# Reading substitutions in a minibinder against a putative dephospho-CoA kinase

The target is a putative dephospho-CoA kinase from the Patescibacteria group.

Target sequence: MIIGLTGTIGSGKGTVTEYLKSKGFAHYSSSALLGELVDAEGNPKTREFLSKMATRLQEEYPGGVVEKNYREKFLVQKPEHAVFEAIHRKTEANFLQSIGGIIIGVDAGLEERYTRTVLRNEGEKDRKSFEDFKEQARVEDEGGGDSSRDNNIRAVLEHADAVIMNNTTLEDLHRQIEEVLAKLS

Starting binder: MSPEEDYYQKLDYYDEAEEILEKLYQEAKAAGLSPEEFEKMAREAFEKNGFSFDEYLRLLLKQS

Modelled complex:
């Protein structure tokens, strides 16, 4: 079984990955491979070099870094089950689907993702802090003058074969994962 | 570089930062740290690894 894992920032993609690993899934990380390839060329692991490498892989392979992981690691190791993390582009998702993979999206509400990022503290303090954060980010975005970035935030999630909502407990998250796996087998 | 390409390059770059935060979150939760203590720890870890915590949070907001 081949799974591609995508999702929003702060939704808990790593938690889903760790659960799948506990079920015997091999893990193929895009960020790890980008770092390895940049290191192999003798370059520092900076934003610029990682970005150039990702772009170069997209030019070389329709599935980008995900296809590179598939060809250089998955086909050599031949695991029974694998999770590819993280899928960011529709072309990456399309590649995995073309080889029989299934795309699972992980999402949660914006307030939940923010609270998880700064460690949840229930009550009015957390909500007020979140509202201040939203206002500051809104002001900075409008001052930046480039609105085209807002239109593609959810494109890969809309492309996913299933979406898991991580709004409640770890136990509920695991239950949703098992439901998706049962439908795919 | 188009704004769409810039967005995806940020996602590629910040994958490692998210991994760092998820590990720190588990440690902070086990230690019972306050939100302020966790945020300080996360900002220090980001700085050490060349990441901007404020940029990460803004990216999180764009995925509303």

Every structure and outcome here is computed, and none has been measured in a laboratory.

## Mutant 1

Binder Pro35 touches target Asn121, Leu60 in helix 3 rests against target Ile9, Arg113 and Tyr114, and Lys62 makes little contact. How does Pro35Asn/Leu60Ser/Lys62Met fare?

Prediction: It ranks worse than the start, which remains the template, meaning the best design so far. Asn35 reaches target Leu119, Met62 meets target Arg149, and Ser60 hydrogen-bonds to target Ile9 and Arg113. These bonds may not repay the loss of leucine's nonpolar packing.

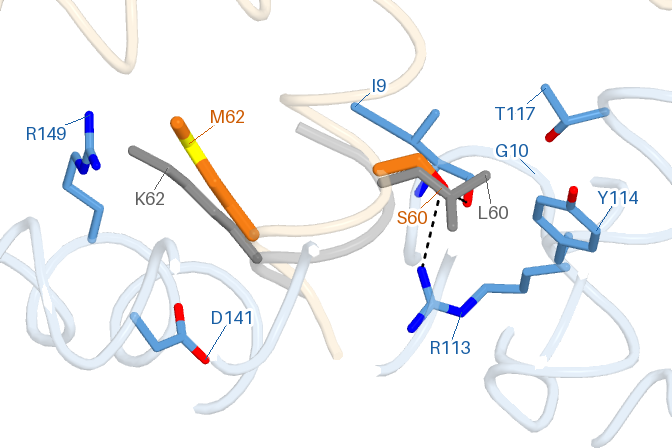
Leu60Ser/Lys62Met near target Ile9, Arg113 and Arg149, with old side chains gray, new ones orange and target residues blue. In every panel, a dashed line is a polar contact in that particular model; only those that persist from model to model count as bonds in the text.

## Mutant 2

Binder Tyr8 lies against target His88 and Arg89, Asp15 hydrogen-bonds to that histidine, and Leu33 is peripheral. What follows from Tyr8Phe/Asp15Glu/Leu33Val?

Prediction: Predicted affinity decreases. Phe8 adds contact with target Asn152. Glu15 forms a salt bridge with target Lys13 but approaches target Glu85, so repulsion may outweigh the gain.

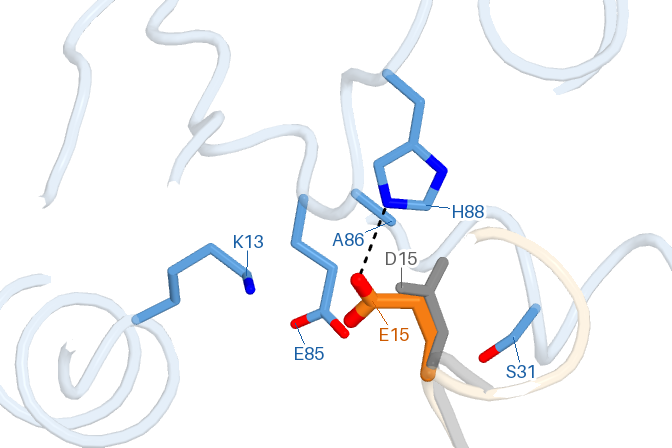
Asp15Glu beside target Lys13, Glu85 and His88.

## Mutant 3

Binder Glu4 grazes target Asn152, while Asp12 pairs with target Arg89 near Glu92. What does Glu4Gln/Asp12Phe do?

Prediction: It comes out far behind in the prediction. The binder cannot be placed reliably, so its new contacts are unknown. Replacing a salt-bridging acid with a bulky ring is a plausible cause.

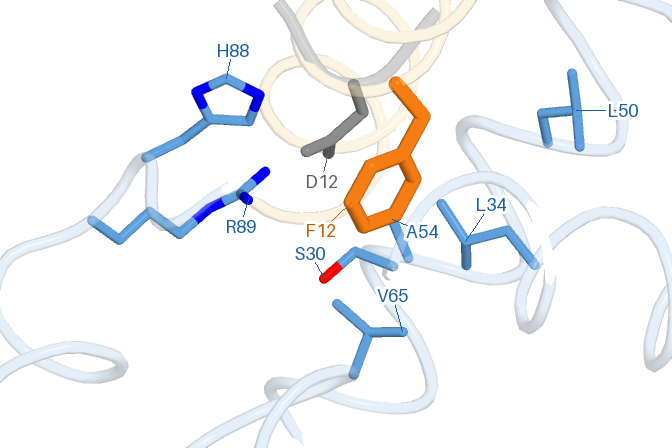
Asp12Phe overlaid on the template's pose, near target Ala54, His88 and Arg89.

## Mutant 4

Binder Leu11 contacts target Ile9 and His88, Tyr13 covers target Arg47 and Leu50, and Leu61 meets target Leu110, Phe133, Lys134 and Ala137. Where does Leu11Ala/Tyr13Asn/Leu61Asp rank?

Prediction: It ranks about the same, and the template stays. All three positions lose some packing, but Asp61 gains a salt bridge to target Arg149, as does binder Arg58 to target Asp141, which may compensate.

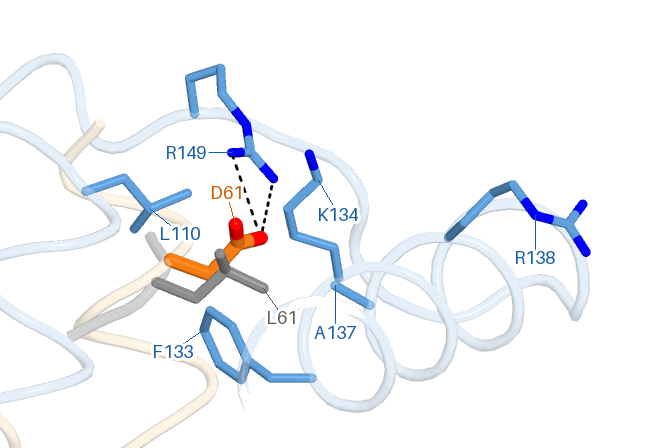
Leu61Asp with target Phe133 and Arg149.

## Mutant 5

Binder Tyr8 touches target His88 and Arg89, and Arg58 pairs with target Glu140. Binder Gln63 nestles against target Thr8, Ile9 and Ile153, hydrogen-bonding to the Ile9 backbone. What about Tyr8Asn/Arg58His/Gln63Tyr?

Prediction: It underperforms heavily in silico, with no dependable binding geometry. Tyrosine may not fit the glutamine's niche, though any of the substitutions could be responsible.

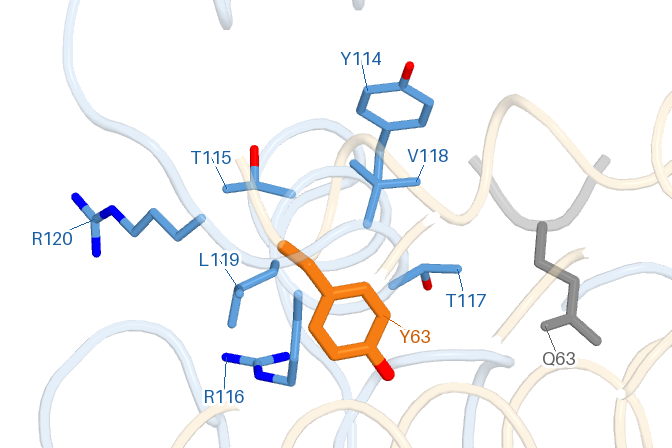
Gln63Tyr overlaid on the template's pose, with target Tyr114 through Arg120.

## Mutant 6

Binder Tyr13 lies on target Arg47 and Leu50, while Lys62 skims target Asp141 and Ile153. How does Tyr13Ile/Lys62Leu compare?

Prediction: The pair is expected to reduce affinity. Ile13 keeps both partners and adds target Ser51, while Leu62 hardly engages. Binder Lys10, Tyr25 and Phe53 lose some packing, but the contacts offer no clear explanation.

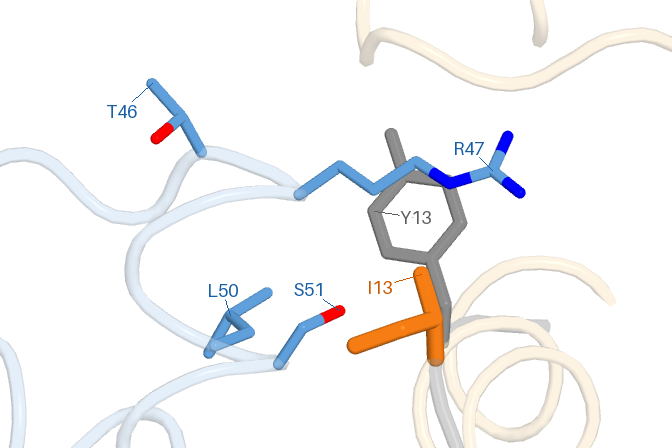
Tyr13Ile against target Arg47, Leu50 and Ser51.

## Mutant 7

Binder Glu19 hydrogen-bonds to target Ser31 near Glu85, Leu61 occupies the patch around target Phe133, and Lys62 is marginal. What is the effect of Glu19Asn/Leu61Arg/Lys62Leu?

Prediction: Predicted affinity increases, and this becomes the template. Arg61 retains target Phe133 and Ala137 and takes over the salt bridge to target Glu140 from binder Arg58. Leu62 meets target Ile153, and neutral Asn19 probably relieves repulsion. Their contributions cannot be separated.

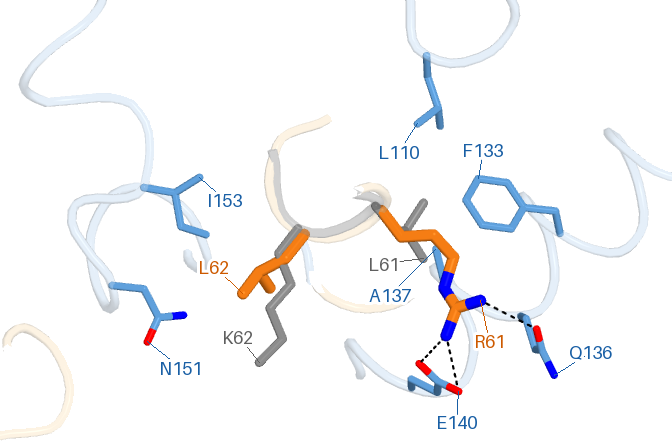
Leu61Arg/Lys62Leu near target Phe133, Glu140 and Ile153.

## Mutant 8

In binder helix 1, Gln9 hydrogen-bonds to target Thr55, and Glu18 engages target Lys13 and the Gly10 backbone. How does Gln9Ile/Glu18Asp fare?

Prediction: It outperforms the template in silico and replaces it. Binder Ile9 settles against target Ser51 and Ala54. Asp18 preserves both polar interactions and adds contact with target Ile9. Closer packing at either site could explain the gain.

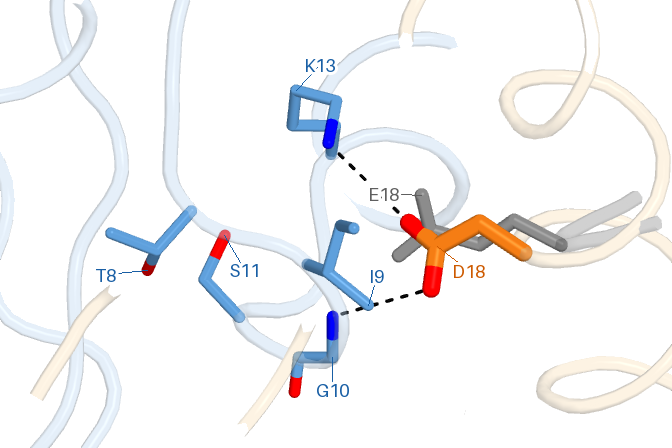
Glu18Asp beside target Ile9, Gly10 and Lys13.

## Mutant 9

Binder Leu21, Ala28 and the terminal Ser64 touch target Thr117, Leu119 and Leu110, respectively. What does Leu21Val/Ala28Arg/Ser64Met do?

Prediction: It ranks far worse. Val21 and Met64 keep their partners, but Arg28 scarcely reaches target Leu119. A charged group may suit that nonpolar neighbor poorly, although the contacts do not explain so large a drop.

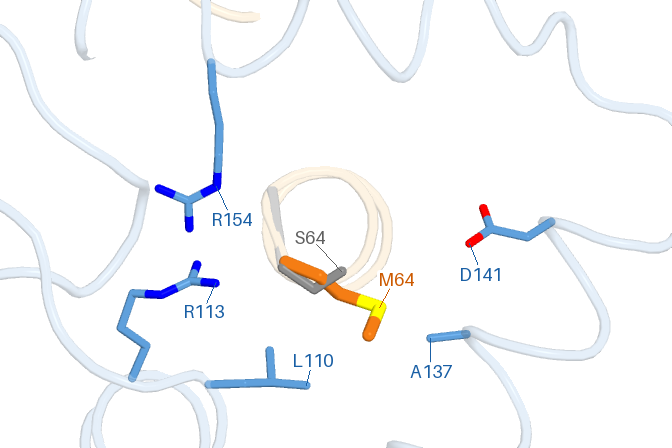
Ser64Met near target Leu110 and Arg154.

## Mutant 10

Binder Glu5 pairs with target Arg89, Phe38 in helix 2 covers target Thr117 through Leu119, and Leu62 now touches target Asp146. Where does Glu5Arg/Phe38Trp/Leu62Phe land?

Prediction: It comes out behind in the prediction. Arg5 switches to target Glu59, Trp38 hydrogen-bonds to the target Thr117 backbone, and Phe62 meets target Arg149 and Ile153. Losing the original salt bridge may cost more than these contacts return.

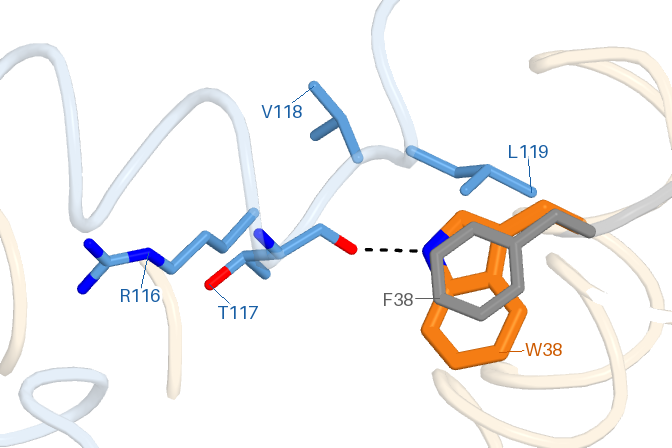
Phe38Trp against target Thr117, Val118 and Leu119.

## Mutant 11

Binder Tyr25 leans on target Arg116 and Leu119, Lys29 brushes that leucine, and Tyr56 touches target Ile9. What follows from Tyr25Asp/Lys29Met/Tyr56Phe?

Prediction: Predicted affinity decreases sharply. Phe56 adds target Thr117, but Asp25 and Met29 make little contact, and binder Phe38 loses target Leu119. Reduced aromatic cover over that leucine is a likely contributor.

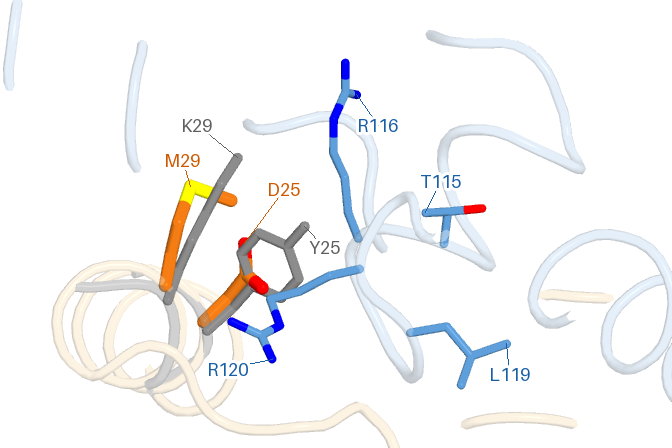
Tyr25Asp/Lys29Met near target Arg116, Leu119 and Arg120.

## Mutant 12

Binder Glu22 hydrogen-bonds to the backbone of target Gly14 and Thr15, and Gln63 to that of target Ile9. Binder Ser34 sits in a peripheral loop. How does Glu22Leu/Ser34Val/Gln63Ser compare?

Prediction: It is expected to reduce affinity greatly. Leu22 merely touches target Gly14, Val34 stays peripheral, and Ser63 bonds to target Arg113 but loses target Ile9 and Ile153. The missing hydrogen bonds to the target backbone probably matter.

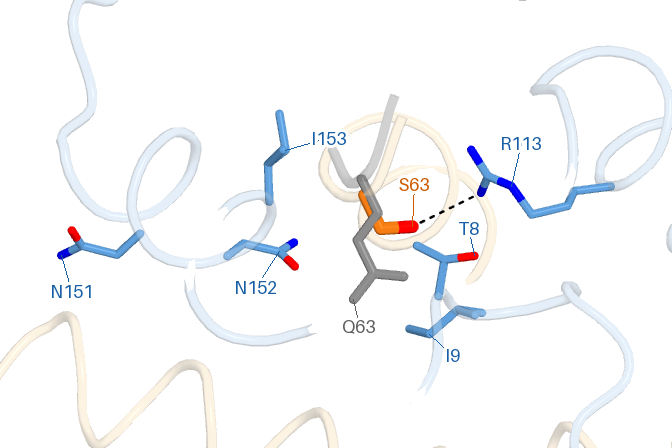
Gln63Ser with target Thr8, Ile9 and Arg113.

## Mutant 13

Binder Leu11 contacts target Ile9 and His88, while Tyr7 and Ser34 only graze the target. What about Tyr7Gln/Leu11Tyr/Ser34Trp?

Prediction: It falls far behind in the prediction. Gln7 and Tyr11 hydrogen-bond to target Asn152 and Asp150, respectively, and Trp34 reaches target Arg120 and Asn121. Binder Glu5 loses its salt bridge, suggesting that the larger rings may shift the fit.

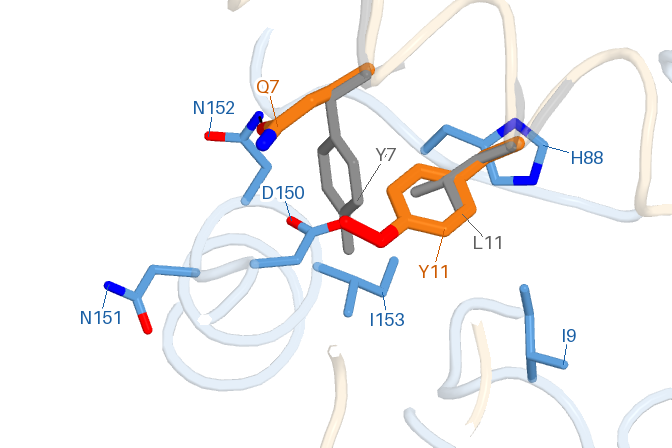
Tyr7Gln/Leu11Tyr near target His88, Asp150 and Asn152.

## Mutant 14

Binder Tyr8 touches target His88, Arg89 and Asn152, Glu55 pairs with target Arg47, and Tyr56 meets target Ile9. How does Tyr8Met/Glu55Val/Tyr56Leu fare?

Prediction: It underperforms by a wide margin in silico. Met8 and Leu56 retain their partners, but Val55 has no lasting contact. The loss of salt bridges from binder positions 55 and 5 may be responsible.

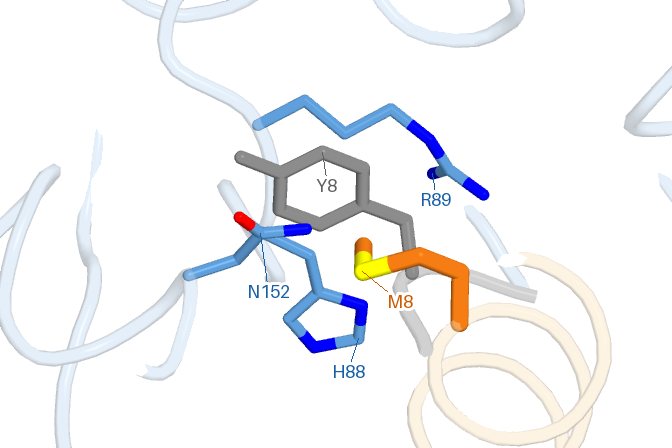
Tyr8Met against target His88, Arg89 and Asn152.

## Mutant 15

Binder Pro3 has no stable partner, Tyr8 touches target His88, Arg89 and Asn152, and Arg61 spans target Phe133, Gln136, Ala137 and Glu140. What does Pro3Lys/Tyr8Leu/Arg61Asn do?

Prediction: It comes out ahead in the prediction and is kept. Lys3 brushes target Asp146, Leu8 retains target Arg89, and Asn61 hydrogen-bonds to the target Phe133 backbone. That bond, and a new one from binder Tyr7 to target Asp150, may underlie the gain.

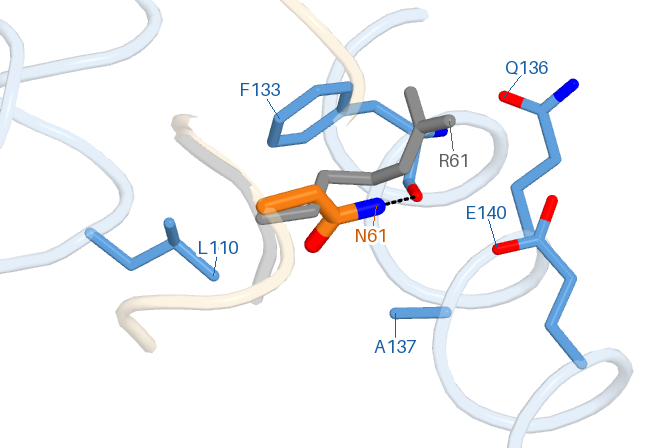
Arg61Asn beside target Phe133, Ala137 and Glu140.

## What this target wants

Mutant 15 is the best overall and ranks far better than the start. It carries Pro3Lys/Tyr8Leu/Gln9Ile/Glu18Asp/Glu19Asn/Leu61Asn/Lys62Leu.

Final binder: MSKEEDYLIKLDYYDEADNILEKLYQEAKAAGLSPEEFEKMAREAFEKNGFSFDEYLRLLNLQS

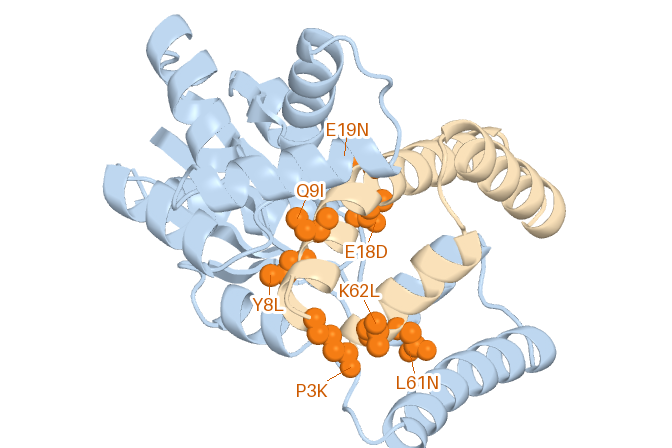
The final complex, with the target pale blue, the binder pale orange and side chains that differ from the start as orange spheres.

Because substitutions came in groups, preferences at single positions are inferences. The predictions favor polar side chains that bond to the target backbone between Ile9 and Thr15: binder Asp18, Glu22 and Gln63. They also favor nonpolar packing from binder Tyr56 and Leu60 on target Ile9, and from binder Tyr25 and Phe38 around target Leu119. Acids at binder positions 5, 12 and 55 complement target Arg89 and Arg47.

Among the changed binder positions, the favored combination has aliphatic residues at 8, 9 and 62, a neutral residue at 19, and a polar one at 61 that still touches target Phe133. The predictions argue against bringing more negative charge toward target Glu85, removing the backbone-binding side chains or the acids facing those arginines, and adding bulky rings merely to make more contacts.